# Substitutions in a minibinder against a J domain-containing protein

The target was a J domain-containing protein from Bacteria candidate phyla.

Target sequence: MDHFEVFGLPRRLGIDAAELQRAFYELSRRSHPDFHQAAPPERQAEILEASARLNAAYRVLRDPIARVEYLVRLEEGRDTKEGATVKPKAPPELL

Starting minibinder, 63 residues: QRPLSAEDRRLARIVRRILREAARGGNPFPGISEAEERELIRFLVRLRAETGLTVFELFRRAQ

Folding the sequences together gives this model.
Amino acid sequence: MDHFEVFGLPRRLGIDAAELQRAFYELSRRSHPDFHQAAPPERQAEILEASARLNAAYRVLRDPIARVEYLVRLEEGRDTKEGATVKPKAPPELL
Amino acid sequence: QRPLSAEDRRLARIVRRILREAARGGNPFPGISEAEERELIRFLVRLRAETGLTVFELFRRAQ
């Protein structure tokens, strides 16, 4: 499950920041430990893990630079075999 | 010497604009199409493979 799937959002750079924030608050409220104190300990652990996954996803997607980097890594990760890229060409003057 | 292709120059300008707008707290993705986005991401994948630079490192250089 990638970070976009956590929010049910398209895998796009141009996601709406206000929409993302609203989704985060809604999902955070639903998975808040205070609302699940009667659940069995096993279930409470699952809820804590889901909450942590939600927070990690938000931290990445709310930051446009982190969002770009994340999408780059997703595209790279579709080939999980790491090749030897030991000879980088550094055109540091793109900017 | 071999200059950047016209396509690579276009993509580099888009990257630079995105990084500059992100540094200002603005909207870095105004009106980007899905096709442009895909091209941008693949360009950055290629750039990292060739240079080792992450998007964060590119951002720091843009400042």
């Amino acid at each position: 499950m990638d970070h976009f799937e956590v929010f049910g959002l398209p895998r796009r750079l141009g996601i709406d920041a206000a929409e993302l924030q609203r989704a985060f608050y809604e999902l955070s409220r639903r998975s808040h430990p205070d609302f699940h104190q009667a659940a069995p300990p096993e279930r409470q652990a699952e809820i804590l893990e889901a909450s942590a996954r939600l927070n990690a996803a938000y931290r990445v997607l709310r930051d446009p630079i982190a969002r770009v980097e994340y999408l780059v890594r997703l595209e790279e990760g579709r080939d999980t075999k790491e090749g030897a890229t030991v000879k980088p060409k550094a055109p540091p003057e793109l900017l | 010497q071999r200059p950047l292709s016209a396509e690579d120059r276009r993509l580099a300008r888009i990257v630079r604009r995105i990084l500059r707008e992100a540094a200002r707290g603005g909207n870095p993705f105004p009106g980007i199409s899905e096709a442009e986005e895909r091209e941008l991401i693949r360009f950055l994948v290629r750039l990292r493979a060739e240079t080792g630079l992450t998007v964060f490192e590119l951002f720091r250089r843009a400042q």

None of these binders was made or assayed, so all structures and outcomes are computed predictions.

## Trial 1: phenylalanine in place of Leu4, valine in place of Ile41

In the starting design, the first reference, binder loop residue Leu4 had no steady target contact, while Ile41 on helix 2 lay against target Leu13, Leu71, Val72 and Glu75. The variant was predicted to bind better and became the reference. Phe4 reached target Ala90 and Pro91, and Val41 kept every partner except Leu13. The ring's added packing may explain the gain, though neither substitution was tried alone.

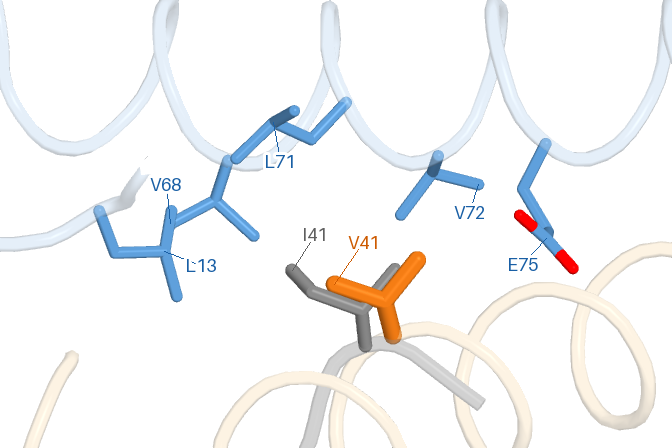
Valine (orange) in place of Ile41 (gray), with target Leu13, Leu71, Val72 and Glu75 (blue). The close-ups each come from a single predicted structure, whose polar contacts are dashed; a bond that most other predictions lack is treated as absent in the text.

## Trial 2: asparagine in place of Arg13, arginine in place of Val55

Binder Arg13 on helix 1 formed a salt bridge with target Glu93. Val55 on helix 3 touched target Val68 and Glu69, with a backbone hydrogen bond to the latter. The pair scored below the reference and was dropped. Asn13 had no lasting partner, and Arg55 only grazed target Leu95. Either the lost charge pair or arginine's poor fit in valine's compact site could account for this.

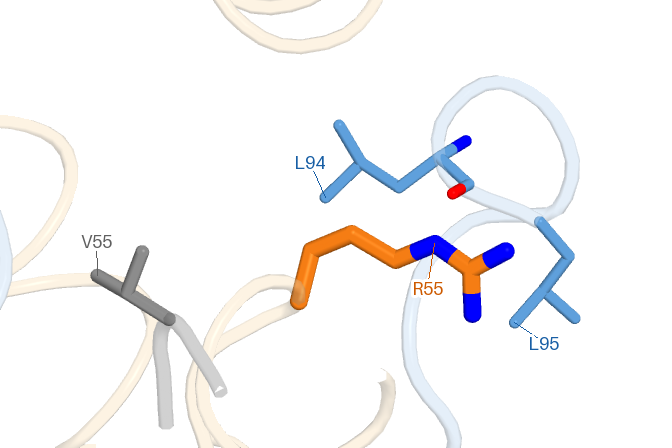
Arginine in place of Val55, with target Leu94 and Leu95 and the old binder overlaid on the new pose.

## Trial 3: methionine in place of Phe4, asparagine in place of Arg48, tryptophan in place of Thr51

Binder Phe4 rested on target Ala90 and Pro91. On helix 2, Arg48 formed salt bridges with target Glu69 and Glu76, and Thr51 touched target Lys89. Together the substitutions were predicted to impair binding. Met4 met target Pro91 and Leu94, and Trp51 spread over that same loop, but Asn48 scarcely reached Glu76. The extra loop packing apparently could not make up for the lost salt bridges.

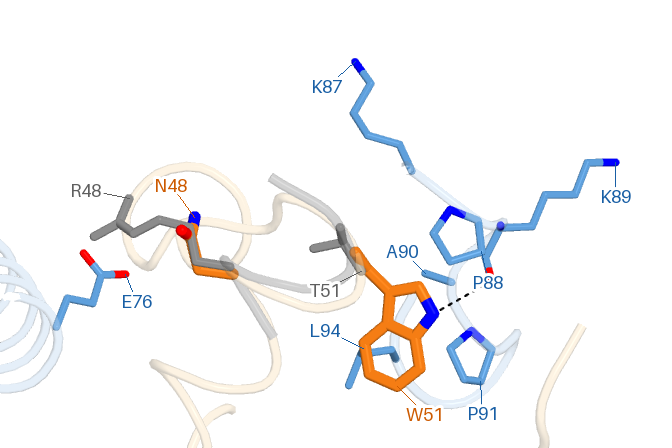
Tryptophan in place of Thr51 and asparagine in place of Arg48, with target Glu76, Lys87 to Pro91, and Leu94.

## Trial 4: methionine in place of Val15, alanine in place of Thr51, serine in place of Gly52

Binder Val15 on helix 1 touched target Leu94, Thr51 touched target Lys89, and loop residue Gly52 had no steady partner. This variant came out far behind in the prediction. None of the new residues held a contact, and although binder Phe59 gained target Val68, Val55 lost its hydrogen bond to target Glu69 and Phe56 left target Ile65. Replacing the flexible glycine may have disturbed neighboring helix 3.

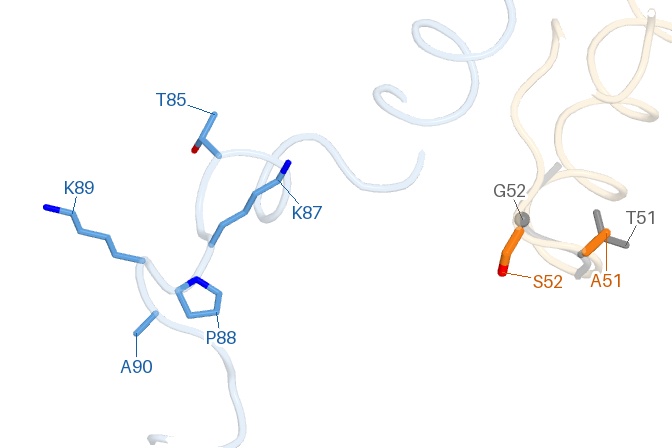
Alanine in place of Thr51 and serine in place of Gly52, with target Thr85 and Lys87 to Ala90.

## Trial 5: glycine in place of Ala6, alanine in place of Leu19, aspartate in place of Glu50

On binder helix 1, Ala6 made no steady contact and Leu19 brushed target Ile65. Glu50 on helix 2 just reached target Lys87. The design scored above the reference and replaced it. The smaller residues made no steady contacts themselves. Elsewhere, binder Phe59 gained target Val68, while Val55 traded Val68 for target Val72 and lost its backbone hydrogen bond. Helix 3 may have settled differently, but the contacts did not clearly explain the gain.

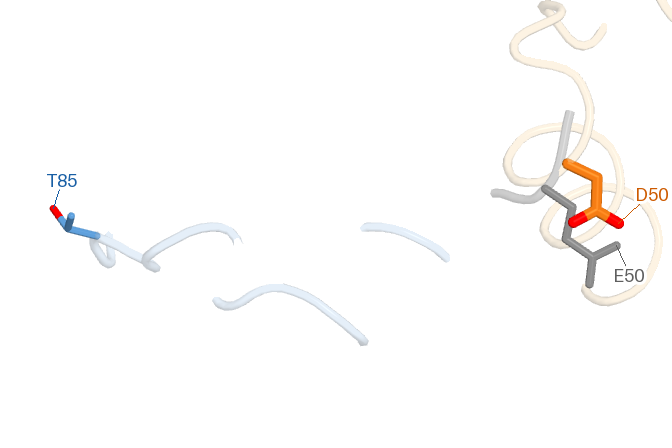
Aspartate in place of Glu50, with target Thr85.

## Trial 6: leucine in place of Pro28, alanine in place of Glu34, glutamine in place of Glu37

Binder loop residue Pro28 sat against target Pro64. On helix 2, Glu34 touched target Arg12, while Glu37 formed a salt bridge with it and a hydrogen bond to the backbone of target Leu13. The variant was predicted to bind worse. Leu28 lost contact, Ala34 only skimmed Arg12, and binder Phe56 lost its packing. Gln37 still made hydrogen bonds to Arg12 and the nearby backbone, but a neutral amide probably could not replace the charge pair.

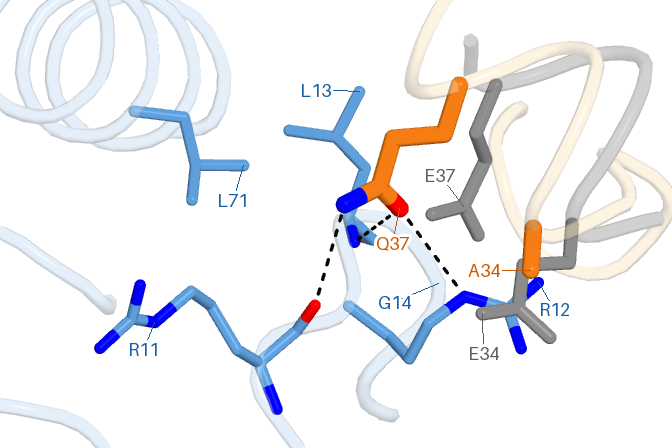
Glutamine in place of Glu37 and alanine in place of Glu34, with target Arg11 to Gly14 and Leu71.

## Trial 7: leucine in place of Glu37, isoleucine in place of Phe59

Binder Glu37 held target Arg12 and Leu13, and Phe59 on helix 3 covered target Ile65 and Val68. These substitutions scored far below the reference. In a shifted pose, Leu37 kept only Leu13, Ile59 kept only Ile65, and binder Ile32 lost its backbone hydrogen bond to Arg12. Leucine cannot supply glutamate's polar interactions, and losing the ring at 59 may have added to the cost.

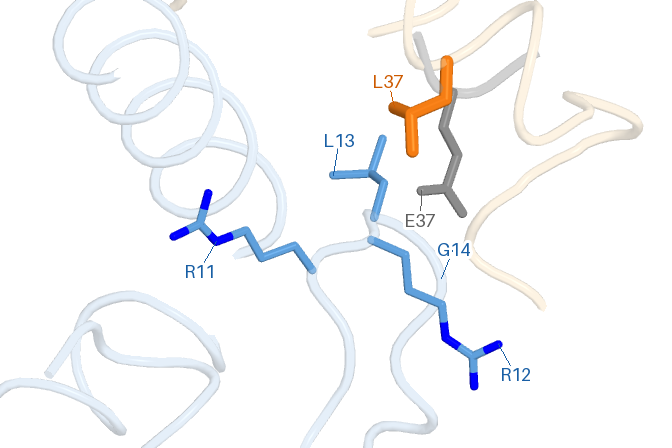
Leucine in place of Glu37, with target Arg11 to Gly14.

## Trial 8: glutamine in place of Phe29, lysine in place of Val41

Binder loop residue Phe29 nestled among target Leu13, Pro64 and Val68, while Val41 met target Leu71, Val72 and Glu75. The variant came out behind in the prediction. The pose moved, Gln29 turned to target Gly14 and the backbone of Ile15, and Lys41 lost Val72. Polar side chains likely suited these largely hydrophobic sites poorly, despite new hydrogen bonds from Gln29 and binder Asn27.

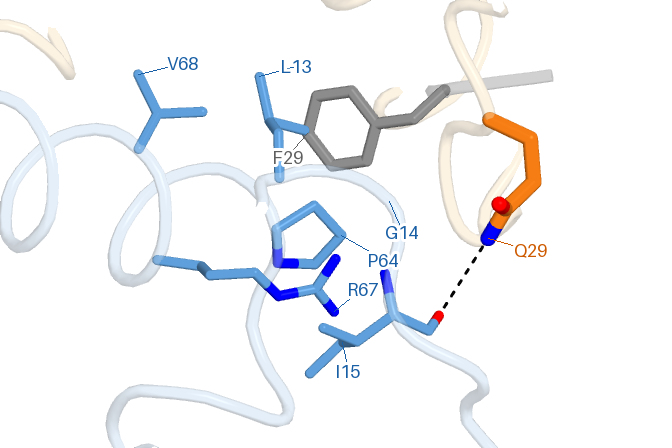
Glutamine in place of Phe29, with target Leu13 to Ile15, Pro64, Arg67 and Val68.

## Trial 9: isoleucine in place of Val41, alanine in place of Arg42

Binder Val41 touched target Leu71, Val72 and Glu75, and its helix 2 neighbor Arg42 formed a salt bridge with Glu75. The design scored about level with the reference, which was retained. Ile41 kept the same partners, while Ala42 had none. Unless the effects cancelled, either branched residue suited position 41 and this salt bridge contributed little.

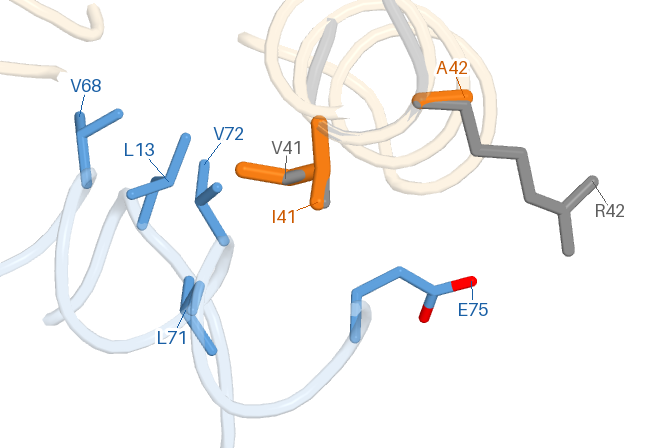
Isoleucine in place of Val41 and alanine in place of Arg42, with target Leu71, Val72 and Glu75 and the old binder overlaid on the new pose.

## Trial 10: asparagine in place of Glu34, arginine in place of Val41, tyrosine in place of Arg48

Binder Glu34 touched target Arg12, Val41 lay on target Leu71, Val72 and Glu75, and Arg48 paired with target Glu76. The combination was predicted to impair binding severely. No reliable pose emerged, so new contacts could not be assigned. A bulky charge on hydrophobic surface and the loss of Glu76's partner were both plausible causes.

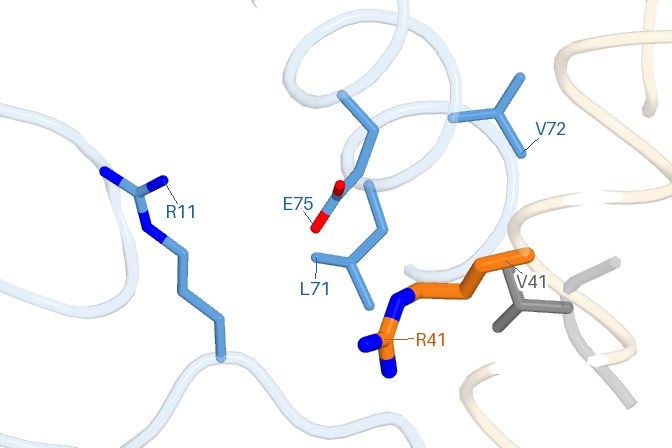
Arginine in place of Val41, with target Arg11, Leu71, Val72 and Glu75.

## Trial 11: phenylalanine in place of Pro28, isoleucine in place of Glu37, arginine in place of Phe56

Binder Pro28 touched target Pro64, Glu37 held target Arg12 and Leu13, and Phe56 on helix 3 lay across target Ile65, Ala66 and Glu69. The variant was predicted to bind far worse. The binder shifted, with Phe28 meeting target Gly14 and Ile37 retaining only Leu13. Arg56 kept Ile65 and formed a salt bridge with target Asp63. As in trial 7, losing the polar hold on Arg12 was a likely contributor.

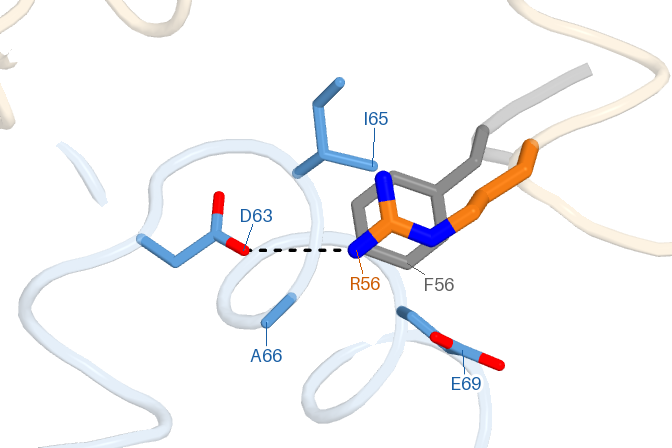
Arginine in place of Phe56, with target Asp63, Ile65, Ala66 and Glu69.

## Trial 12: tyrosine in place of Phe29, alanine in place of Arg42

Binder Phe29 contacted target Leu13, Pro64 and Val68, and Arg42 paired with target Glu75. Predicted binding was essentially unchanged, and the reference stayed. Tyr29 lost Val68 but kept Leu13 and Pro64, adding a hydrogen bond to the proline's backbone. Ala42 again made no contact. Keeping an aromatic ring seemed sufficient at 29, and the Arg42 salt bridge again looked dispensable.

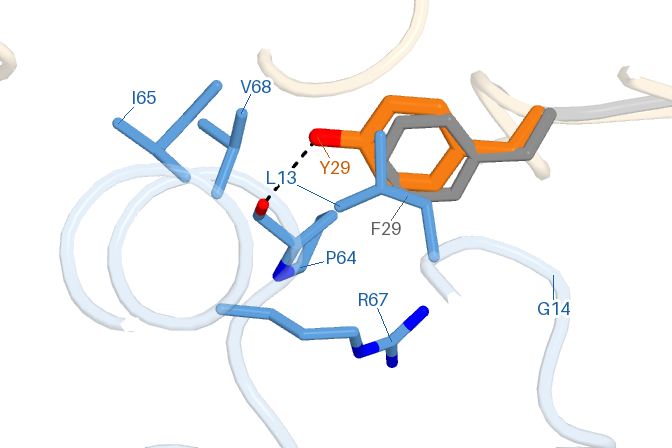
Tyrosine in place of Phe29, with target Leu13, Gly14, Pro64 and Val68.

## Trial 13: proline in place of Phe29, glutamate in place of Arg48

Binder Phe29 occupied the patch formed by target Leu13, Pro64 and Val68, while Arg48 paired with target Glu76 near target Arg73. The variant scored far below the reference and could not be placed with confidence. Proline probably removed ring packing and constrained the loop, while glutamate would have set a negative charge against Glu76.

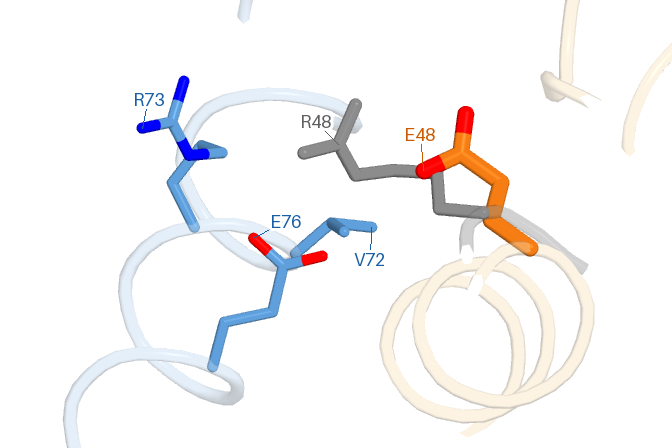
Glutamate in place of Arg48, with target Val72, Arg73 and Glu76 and the variant overlaid on the earlier pose.

## Trial 14: tyrosine in place of Leu44 and of Phe56

Binder Leu44 on helix 2 touched target Val72, and Phe56 covered target Ile65, Ala66 and Glu69. In the prediction, this pair came out far behind. Tyr44 added target Val68, while Tyr56 exchanged Glu69 for a hydrogen bond to target Asp63. These contacts did not explain so large a drop, though crowding at 44 or a buried hydroxyl might.

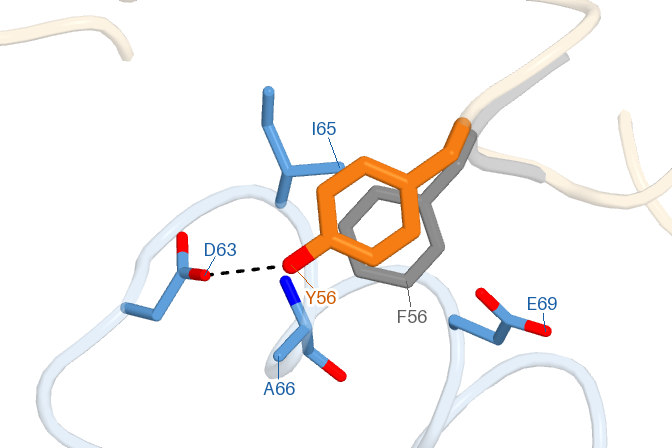
Tyrosine in place of Phe56, with target Asp63, Ile65, Ala66 and Glu69 and the old binder overlaid on the new pose.

## Trial 15: histidine in place of Val41, leucine in place of Arg42

Binder Val41 sat on target Leu71, Val72 and Glu75, and Arg42 paired with Glu75. The design was predicted to bind far worse, with no dependable pose. Because alanine had been tolerated at 42, the larger, more polar histidine at 41 was the likelier cause, although leucine could have contributed.

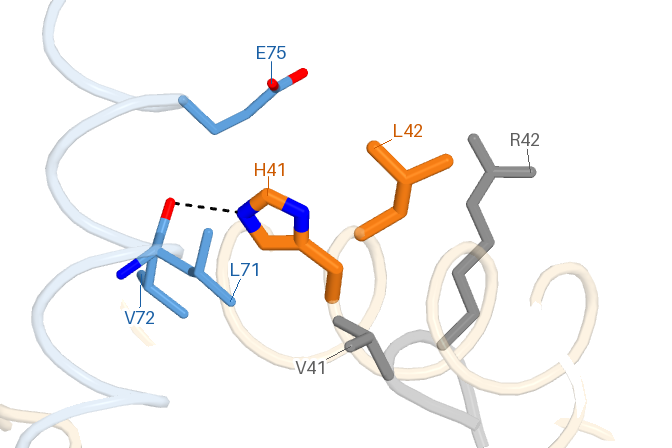
Histidine in place of Val41 and leucine in place of Arg42, with target Leu71, Val72 and Glu75.

## Trial 16: lysine in place of Glu21, aspartate in place of Gly31, lysine in place of Arg48

Binder Glu21 on helix 1 and loop residue Gly31 had no steady contacts. Arg48 paired with target Glu76 but lay near the like charge of target Arg73. The substitutions were predicted to improve binding and were carried forward. Lys48 kept the salt bridge without that close approach, while Lys21 and Asp31 stayed out of contact. Binder Phe29 gained target Gly14, and binder Arg38 paired with target Glu75, albeit near target Arg78. Reduced repulsion may have helped, but no substitution was isolated.

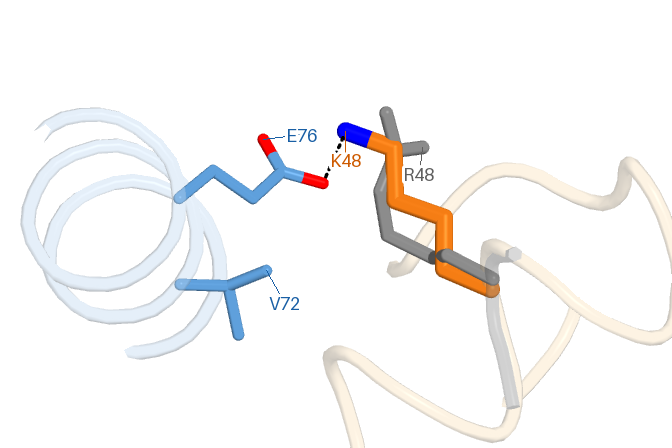
Lysine in place of Arg48, with target Val72 and Glu76 and the old binder overlaid on the new pose.

## The final design and what the predictions favored

The best design came from trial 16 and also carried the substitutions of trials 1 and 5. It was predicted to bind far better than the start, with a confidently modelled interface.

Final sequence: QRPFSGEDRRLARIVRRIARKAARGGNPFPDISEAEERELVRFLVRLKADTGLTVFELFRRAQ

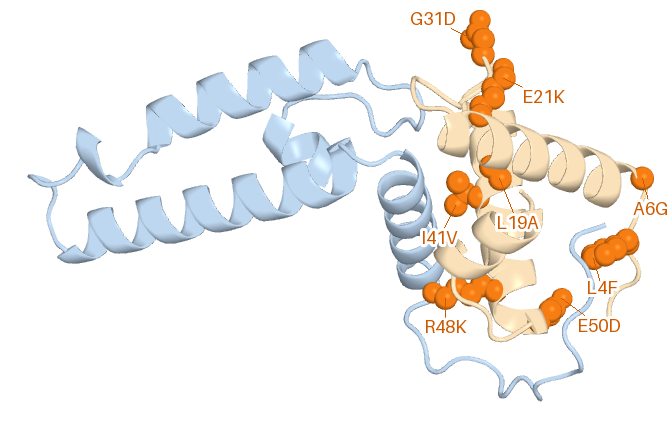
The final complex, with the target pale blue, the binder pale orange and side chains that differ from the start as orange spheres.

The predictions favored hydrophobic cover for target Leu13 and the helical face from Pro64 to Val72. On the binder, this meant an aromatic ring at 29 and valine or isoleucine at 41, supported by Leu44, Val45, Val55, Phe56 and Phe59. Charge pairs flanked that surface: glutamate at 37 for target Arg12, and a positive residue at 48, lysine in the best design, for target Glu76. Binder Arg42 appeared optional.

Since substitutions always came in groups, the warnings are inferences. The predictions argued against removing the charge at 37 or 48, losing the ring at 29, placing large polar residues at 41, putting arginine at 55 or 56, and combining tyrosines at 44 and 56. New hydrogen bonds or extra loop packing did not rescue designs that gave up these central contacts.